# Reshaping a nanobody against a cyanobacterial gamma-glutamylcyclotransferase

Our starting design is a nanobody that sits against a gamma-glutamylcyclotransferase from Cyanophyceae, making contact through CDR2, CDR3 and one face of its framework.

Target: MRVFVYGTLKPGERFHQSYCADRLTSAQPAIARGQLFHLSLCGYPAMIVGDRQVRGFLLSFTEPSILSNLDWLEDYDPNSSPELNDYNRQEIEVFDTDGNSLGQAWAYIMNPERVRANGGIDLIDGWWEGNKY

Starting nanobody: QVQLQESGGGVVGPGGSLRLACAFSGRTRDLIAMAWFRQTPGEERDFVAAINWENGKPSYGDFVEGRFTITRDNAKNTVNLQMNFLKPEDTADYYCAATLPLSPGRLKPYWGQGTQVTVSS

Computed backbone of the complex, before any changes:
Amino acid sequence: MRVFVYGTLKPGERFHQSYCADRLTSAQPAIARGQLFHLSLCGYPAMIVGDRQVRGFLLSFTEPSILSNLDWLEDYDPNSSPELNDYNRQEIEVFDTDGNSLGQAWAYIMNPERVRANGGIDLIDGWWEGNKY
Amino acid sequence: QVQLQESGGGVVGPGGSLRLACAFSGRTRDLIAMAWFRQTPGEERDFVAAINWENGKPSYGDFVEGRFTITRDNAKNTVNLQMNFLKPEDTADYYCAATLPLSPGRLKPYWGQGTQVTVSS
Repeated sequence: MRVFVYGTLKPGERFHQSYCADRLTSAQPAIARGQLFHLSLCGYPAMIVGDRQVRGFLLSFTEPSILSNLDWLEDYDPNSSPELNDYNRQEIEVFDTDGNSLGQAWAYIMNPERVRANGGIDLIDGWWEGNKY
Repeated sequence: QVQLQESGGGVVGPGGSLRLACAFSGRTRDLIAMAWFRQTPGEERDFVAAINWENGKPSYGDFVEGRFTITRDNAKNTVNLQMNFLKPEDTADYYCAATLPLSPGRLKPYWGQGTQVTVSS
């Protein structure tokens, strides 16, 4: 089970220790295609579909049940219409920092309308730090 | 019961200044952020500015271009928006927003009633 994280779940960020650290088998720097925003009304980031680079980590877990915990944190309901969720979980291609494909990983992607509604600030370099905002 | 009250809107000529204020009452210890949005009829709300309530750091929408400043007054639980060099395209209803926890891991924005800013040529 592999998840691409770009925000509060990254090593050293607010939710990493409680949701990830004790269940990880590995964490490595990674890049995905998309656009990254800081949500000024929320205090955390969101990724949307796009062609720019989003920098984060590929987290690997042995237990598939980790997705249920992460879905709860992200308020994702797989039985709901995608328009009703703030984030939707989908598989995306992930790359290492040299540009080599690492294959598919799960990621939480926000609907673009929700970015505007939450005061999204475009992070052109694709990198979010919780202590910076 | 959370309440937001905006004030300070009005009519001004191009290049003029206005100062908006928003008073927050209710669950003030839970406050995550306060923000200003604006809306013209038939359009979605645009982000103007926000301030992180824990650390006081501001954020601004791209169209602000250094013309507006958001500040907070912790003693009065008030956020202010100083708007300088106003342009006709700044004409809109300005809404104050406040974000509080709804439940663990979930946030809820609360909205004020709005205050009108008109920049007439």

Numbering runs straight along each chain and follows no antibody scheme. Every structure and binding verdict here is computed, not measured.

The nanobody gathers around the target's S40, L41 and C42 loop. Its framework F37 and F47 rest on target L41, A117, S40, G119 and I121, while its E44 forms a salt bridge with target R116. CDR2 meets the target's tail, and CDR3 reaches toward target W72 and D75. Swaps always refer to the nanobody.

1. Q: A50 in CDR2 rests on target S40, and L107 in CDR3 lies against target C42 and Y44. Is A50P+L107F predicted to bind better, worse or the same as the starting design? A: Much worse. No reliable pose emerges, so there are no new contacts to read. Proline may distort the strand, or phenylalanine may crowd the target.

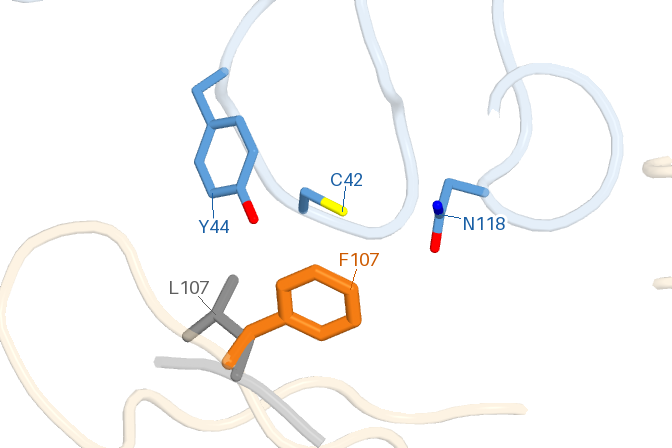
L107F with target C42, Y44 and N118, with the old side chain gray, the new one orange and the target blue, as in all close-ups. Throughout, dashed lines are the polar contacts of just the one model drawn; the text goes by what most predictions agree on, which may be fewer bonds.

2. Q: Besides A50 on target S40, N52 hydrogen-bonds to the backbone of target Y133, S59 touches target I121, and P104 sits on target W72. Does A50V+N52L+S59H+P104L leave predicted affinity intact? A: No, it drops sharply, and the binding mode is uncertain. Added bulk or the loss of asparagine's polar group could be responsible.

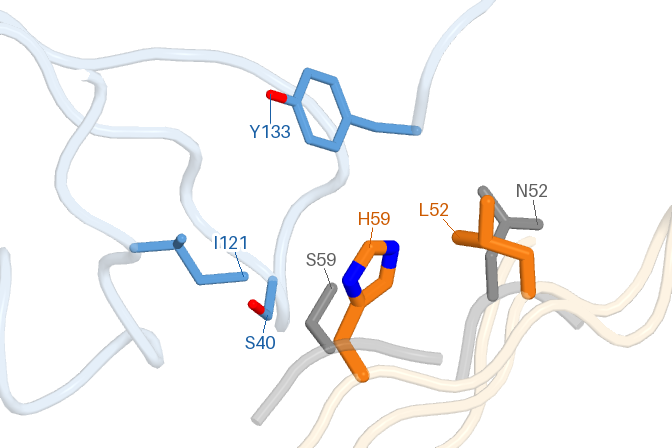
S59H and N52L with target S40, I121 and Y133.

3. Q: I32 grazes target C42, T99 hydrogen-bonds to the backbone of target L41, P104 meets target W72, and R106 pairs with target D75. How does I32V+T99R+P104Y+R106L look for predicted binding? A: Very poor, with no convincing complex. Leucine cannot make a salt bridge, and arginine may be too long for position 99, though neither swap is isolated.

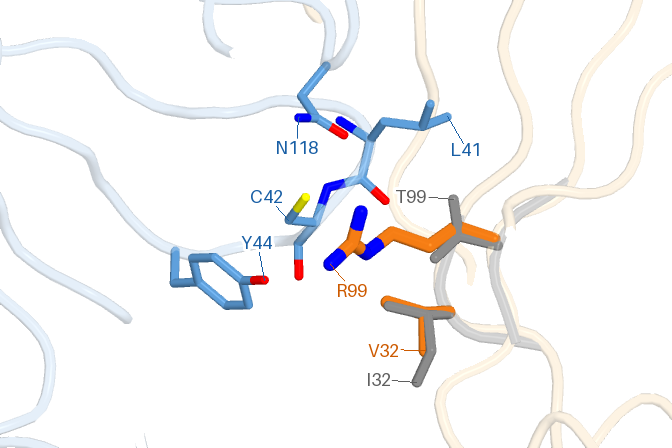
T99R and I32V, laid onto the earlier design's pose, with target L41, C42, Y44 and N118.

4. Q: I32 only brushes target C42, and S103 in CDR3 has no lasting target contact. Is I32V+S103K predicted to be better, worse or the same? A: Better, and it becomes the best design so far. K103 lies against target W72, hydrogen-bonds to its backbone and forms a salt bridge with target D75. R106 adds a bridge to target D86, while S59 leaves target I121. V32 makes no steady contact, so a positive charge beside an acidic loop is the likelier explanation.

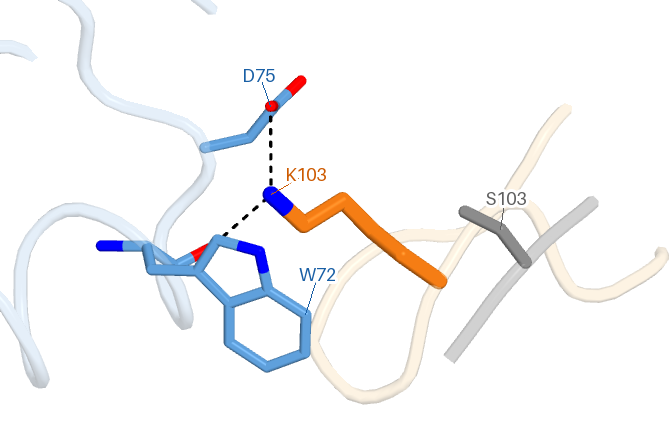
S103K with target W72 and D75.

5. Q: A33 skims target S40 and L41, N55 bonds to the backbone of target Y133, and K103 and R106 engage the target's aspartates. Does A33S+N55L+K103H+R106F preserve predicted affinity? A: No, it falls far below the best design so far. The pose is unreliable, but replacing both basic residues probably forfeits the salt bridges, since histidine is mostly neutral.

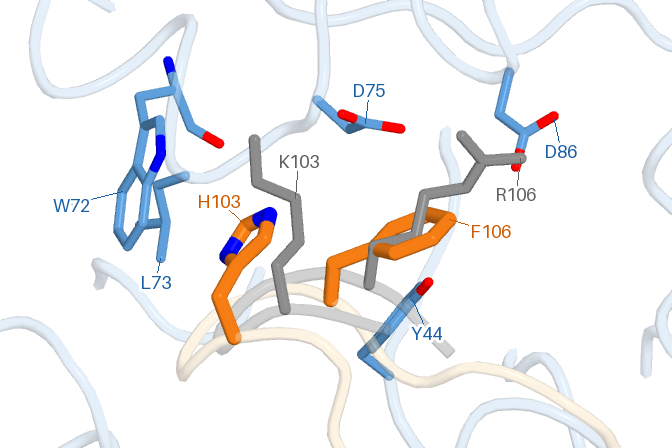
R106F and K103H with target Y44, W72, D75 and D86.

6. Q: A50 touches target S40, and P104 rests on target W72. How does A50Y+P104L look in the prediction? A: Binding deteriorates badly, with no clear docking position. Tyrosine may not fit where a methyl group sat, and losing proline may loosen CDR3.

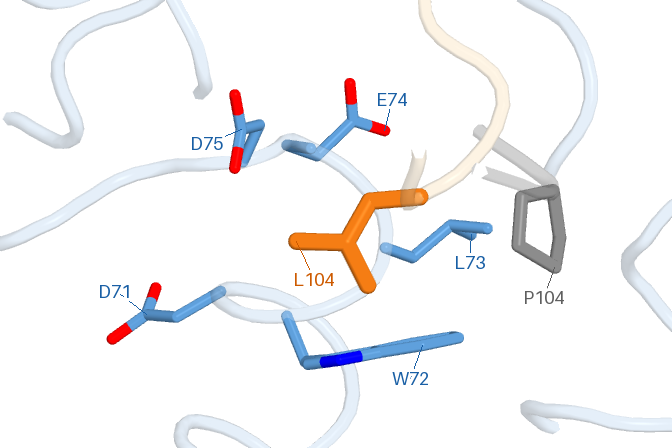
P104L, laid onto the earlier design's pose, with target W72, L73, E74 and D75.

7. Q: T99 holds the backbone of target L41, while K103 engages target W72 and D75. Is T99R+K103H expected to bind better, worse or the same? A: Far worse, without a dependable pose. Both swaps have appeared in other poor mutants, but never alone. Crowding at target L41 and weaker attraction to target D75 are both plausible.

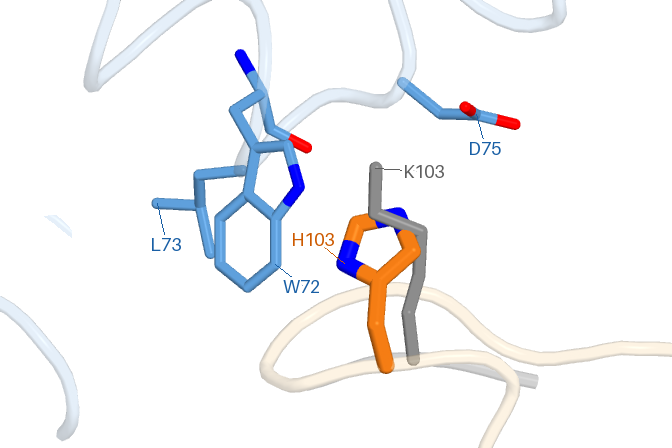
K103H with target W72, L73 and D75.

8. Q: N52 now just grazes target Y133, N55 and K57 bond to the backbones of target Y133 and N131, and R106 bridges target D75 and D86. Does predicted affinity survive N52V+N55W+K57L+R106Y? A: No, it drops steeply, and the nanobody cannot be placed with confidence. Hydrophobic and aromatic side chains probably serve these polar partners badly.

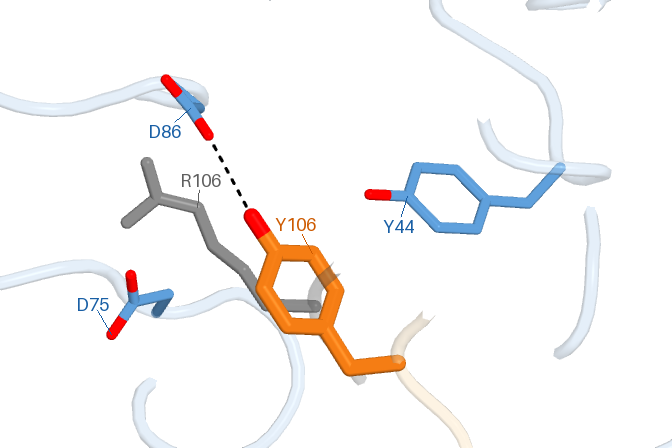
R106Y with target Y44, D75 and D86.

9. Q: A35 and P109 lightly touch target L41, A50 sits on target S40, and G105 skims target Y44 and L73. What is the predicted outlook for A35S+A50K+G105P+P109V? A: Very poor, with the complex unresolved. Lysine may overfill position 50, or proline may force an unsuitable turn in CDR3.

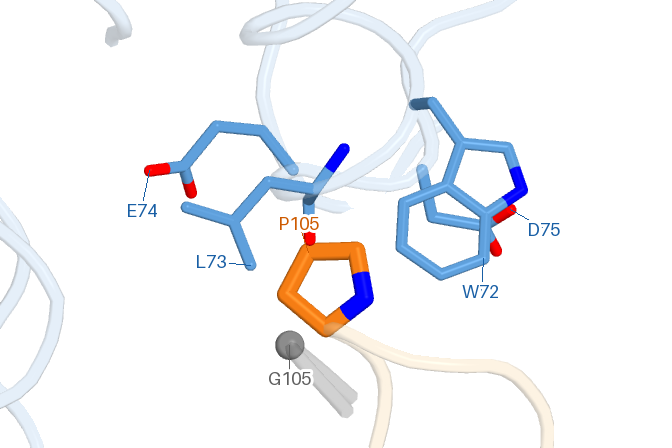
G105P, laid onto the earlier design's pose, with target W72, L73, E74 and D75.

10. Q: A35 and A50 sit beside target L41 and S40, respectively. Is A35P+A50G predicted to be better, worse or the same? A: Much worse, with no trustworthy pose. Proline and glycine both tend to destabilize beta strands, so the damage may lie in the nanobody's own fold.

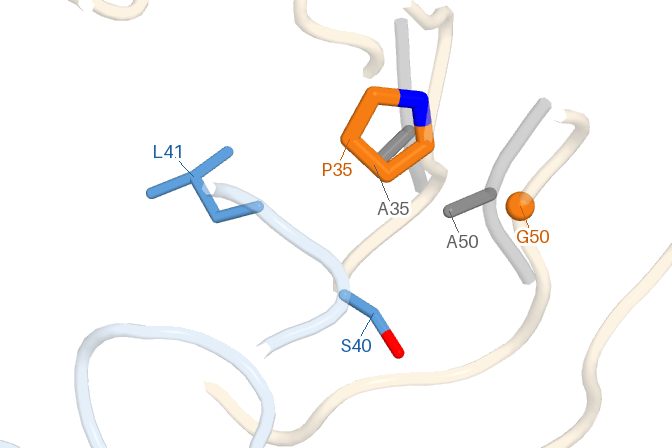
A35P and A50G with target S40 and L41.

11. Q: A35 grazes target L41, and L107 contacts target C42 and Y44. Does A35I+L107F keep predicted affinity intact? A: No, it drops greatly, and no settled binding mode appears. Both swaps add bulk around the same target loop, which may lack room for it.

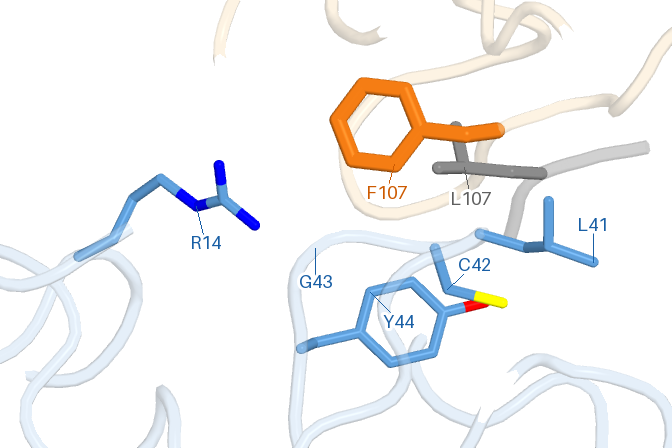
L107F with target L41, C42, G43 and Y44.

12. Q: N55 bonds to the backbone of target Y133, and G105 makes only glancing contact with target Y44 and L73. How does N55S+G105H look for predicted binding? A: Very promising: binding improves greatly, making this the best design so far. S55 keeps the bond to target Y133. H105 nestles among target T8, F15, Y44, L73 and E74, hydrogen-bonding to T8 and E74, while its backbone bonds to Y44 and L73. V32, A33 and A35 settle onto the target's L41 and C42, although K103 loses its bond to target W72, and F37 and W111 give up contacts with target G119 and L41. Histidine probably drives the gain by filling a partly polar pocket that glycine left empty, though it is not tested alone.

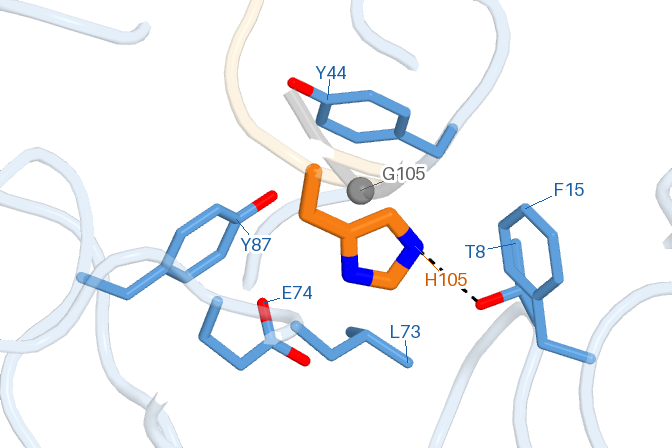
G105H with target T8, F15, Y44, L73, E74 and Y87.

13. Q: A33 rests on target L41, K103 and R106 pair with the target's aspartates, and L107 meets target C42 and Y44. Is A33L+K103N+R106G+L107Y predicted to be better, worse or the same? A: Far worse. L33 extends to target C42 and Y107 keeps leucine's partners, but N103 scarcely reaches target W72, and G106 has no steady contact. S55 also loses its bond to target Y133. The bridges to target D75 and D86 are gone, and extra hydrophobic bulk apparently cannot compensate.

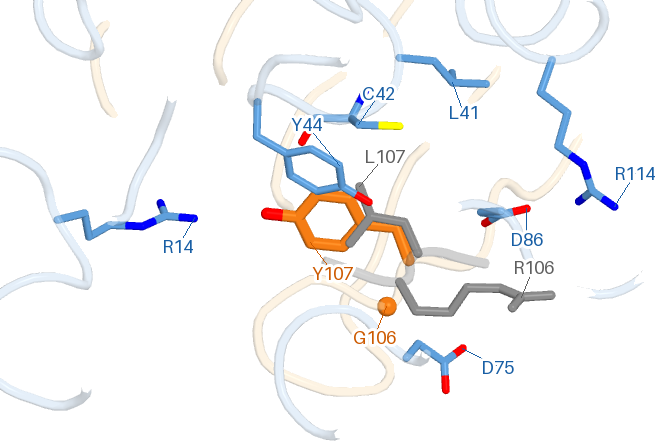
L107Y and R106G with target C42, Y44, D75, D86 and R114.

14. Q: T99 bonds to target L41, R106 bridges target D75 and D86, L107 touches target C42 and Y44, and P109 has no steady contact. Does T99S+R106K+L107V+P109I leave predicted affinity intact? A: It actually increases, and this mutant is now the best design so far. S99 keeps the hydrogen bond, and K106 keeps the salt bridges, still close to the like-charged target R114. V107 touches only target C42, and I109 adds a contact with target L41. Tighter hydrophobic packing around that leucine may help, but the four swaps share the credit.

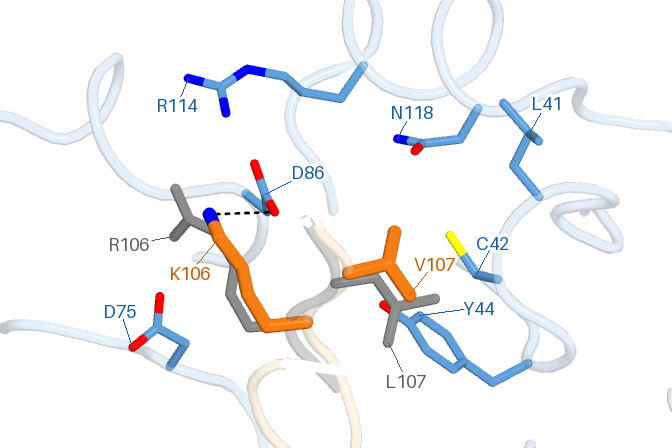
R106K and L107V with target C42, Y44, D75, D86 and R114.

15. Q: S55 bonds to the backbone of target Y133, and V107 rests on target C42. How does S55Q+V107L look for predicted binding? A: Poor; binding weakens, so neither swap is kept. Q55 merely brushes target N131 and Y133, and L107 reaches nothing beyond target C42. Glutamine may be too long to make the bond that serine and asparagine both manage.

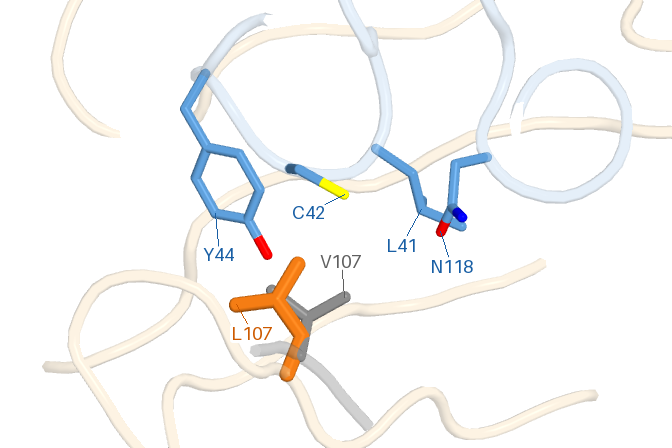
V107L with target L41, C42, Y44 and N118.

The best design overall is mutant 14, carrying I32V+N55S+T99S+S103K+G105H+R106K+L107V+P109I. It is predicted to bind far better than the start, with a confidently modelled interface.

Final nanobody: QVQLQESGGGVVGPGGSLRLACAFSGRTRDLVAMAWFRQTPGEERDFVAAINWESGKPSYGDFVEGRFTITRDNAKNTVNLQMNFLKPEDTADYYCAASLPLKPHKVKIYWGQGTQVTVSS

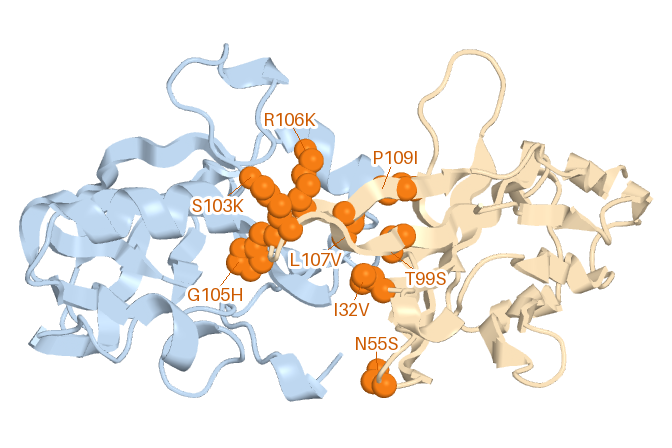
The whole final complex, with the target pale blue, the nanobody pale orange and side chains that differ from the start as orange spheres.

So what does this target want? The predictions favor a CDR3 with histidine at 105 for the pocket around target T8, F15, Y44, L73 and E74, proline at 104 against target W72, and positive charges at 103 and 106 for target D75 and D86. Around the target's S40, L41 and C42 loop, they favor compact side chains: alanine at 33, 35 and 50, serine or threonine at 99, and valine at 32 and 107, with I109 alongside. At 55, they favor a short polar residue that can bond to the backbone of target Y133. K57 and the framework's F37, E44 and F47 complete the interface, though those framework residues are never varied.

The predictions disfavor mutants that remove the charges at 103 and 106, replace A50 or P104, put arginine at 99 or an aromatic ring at 107, or make CDR2's polar contacts hydrophobic. Every mutant combines several swaps, so these are patterns across designs, and no single swap's effect is established.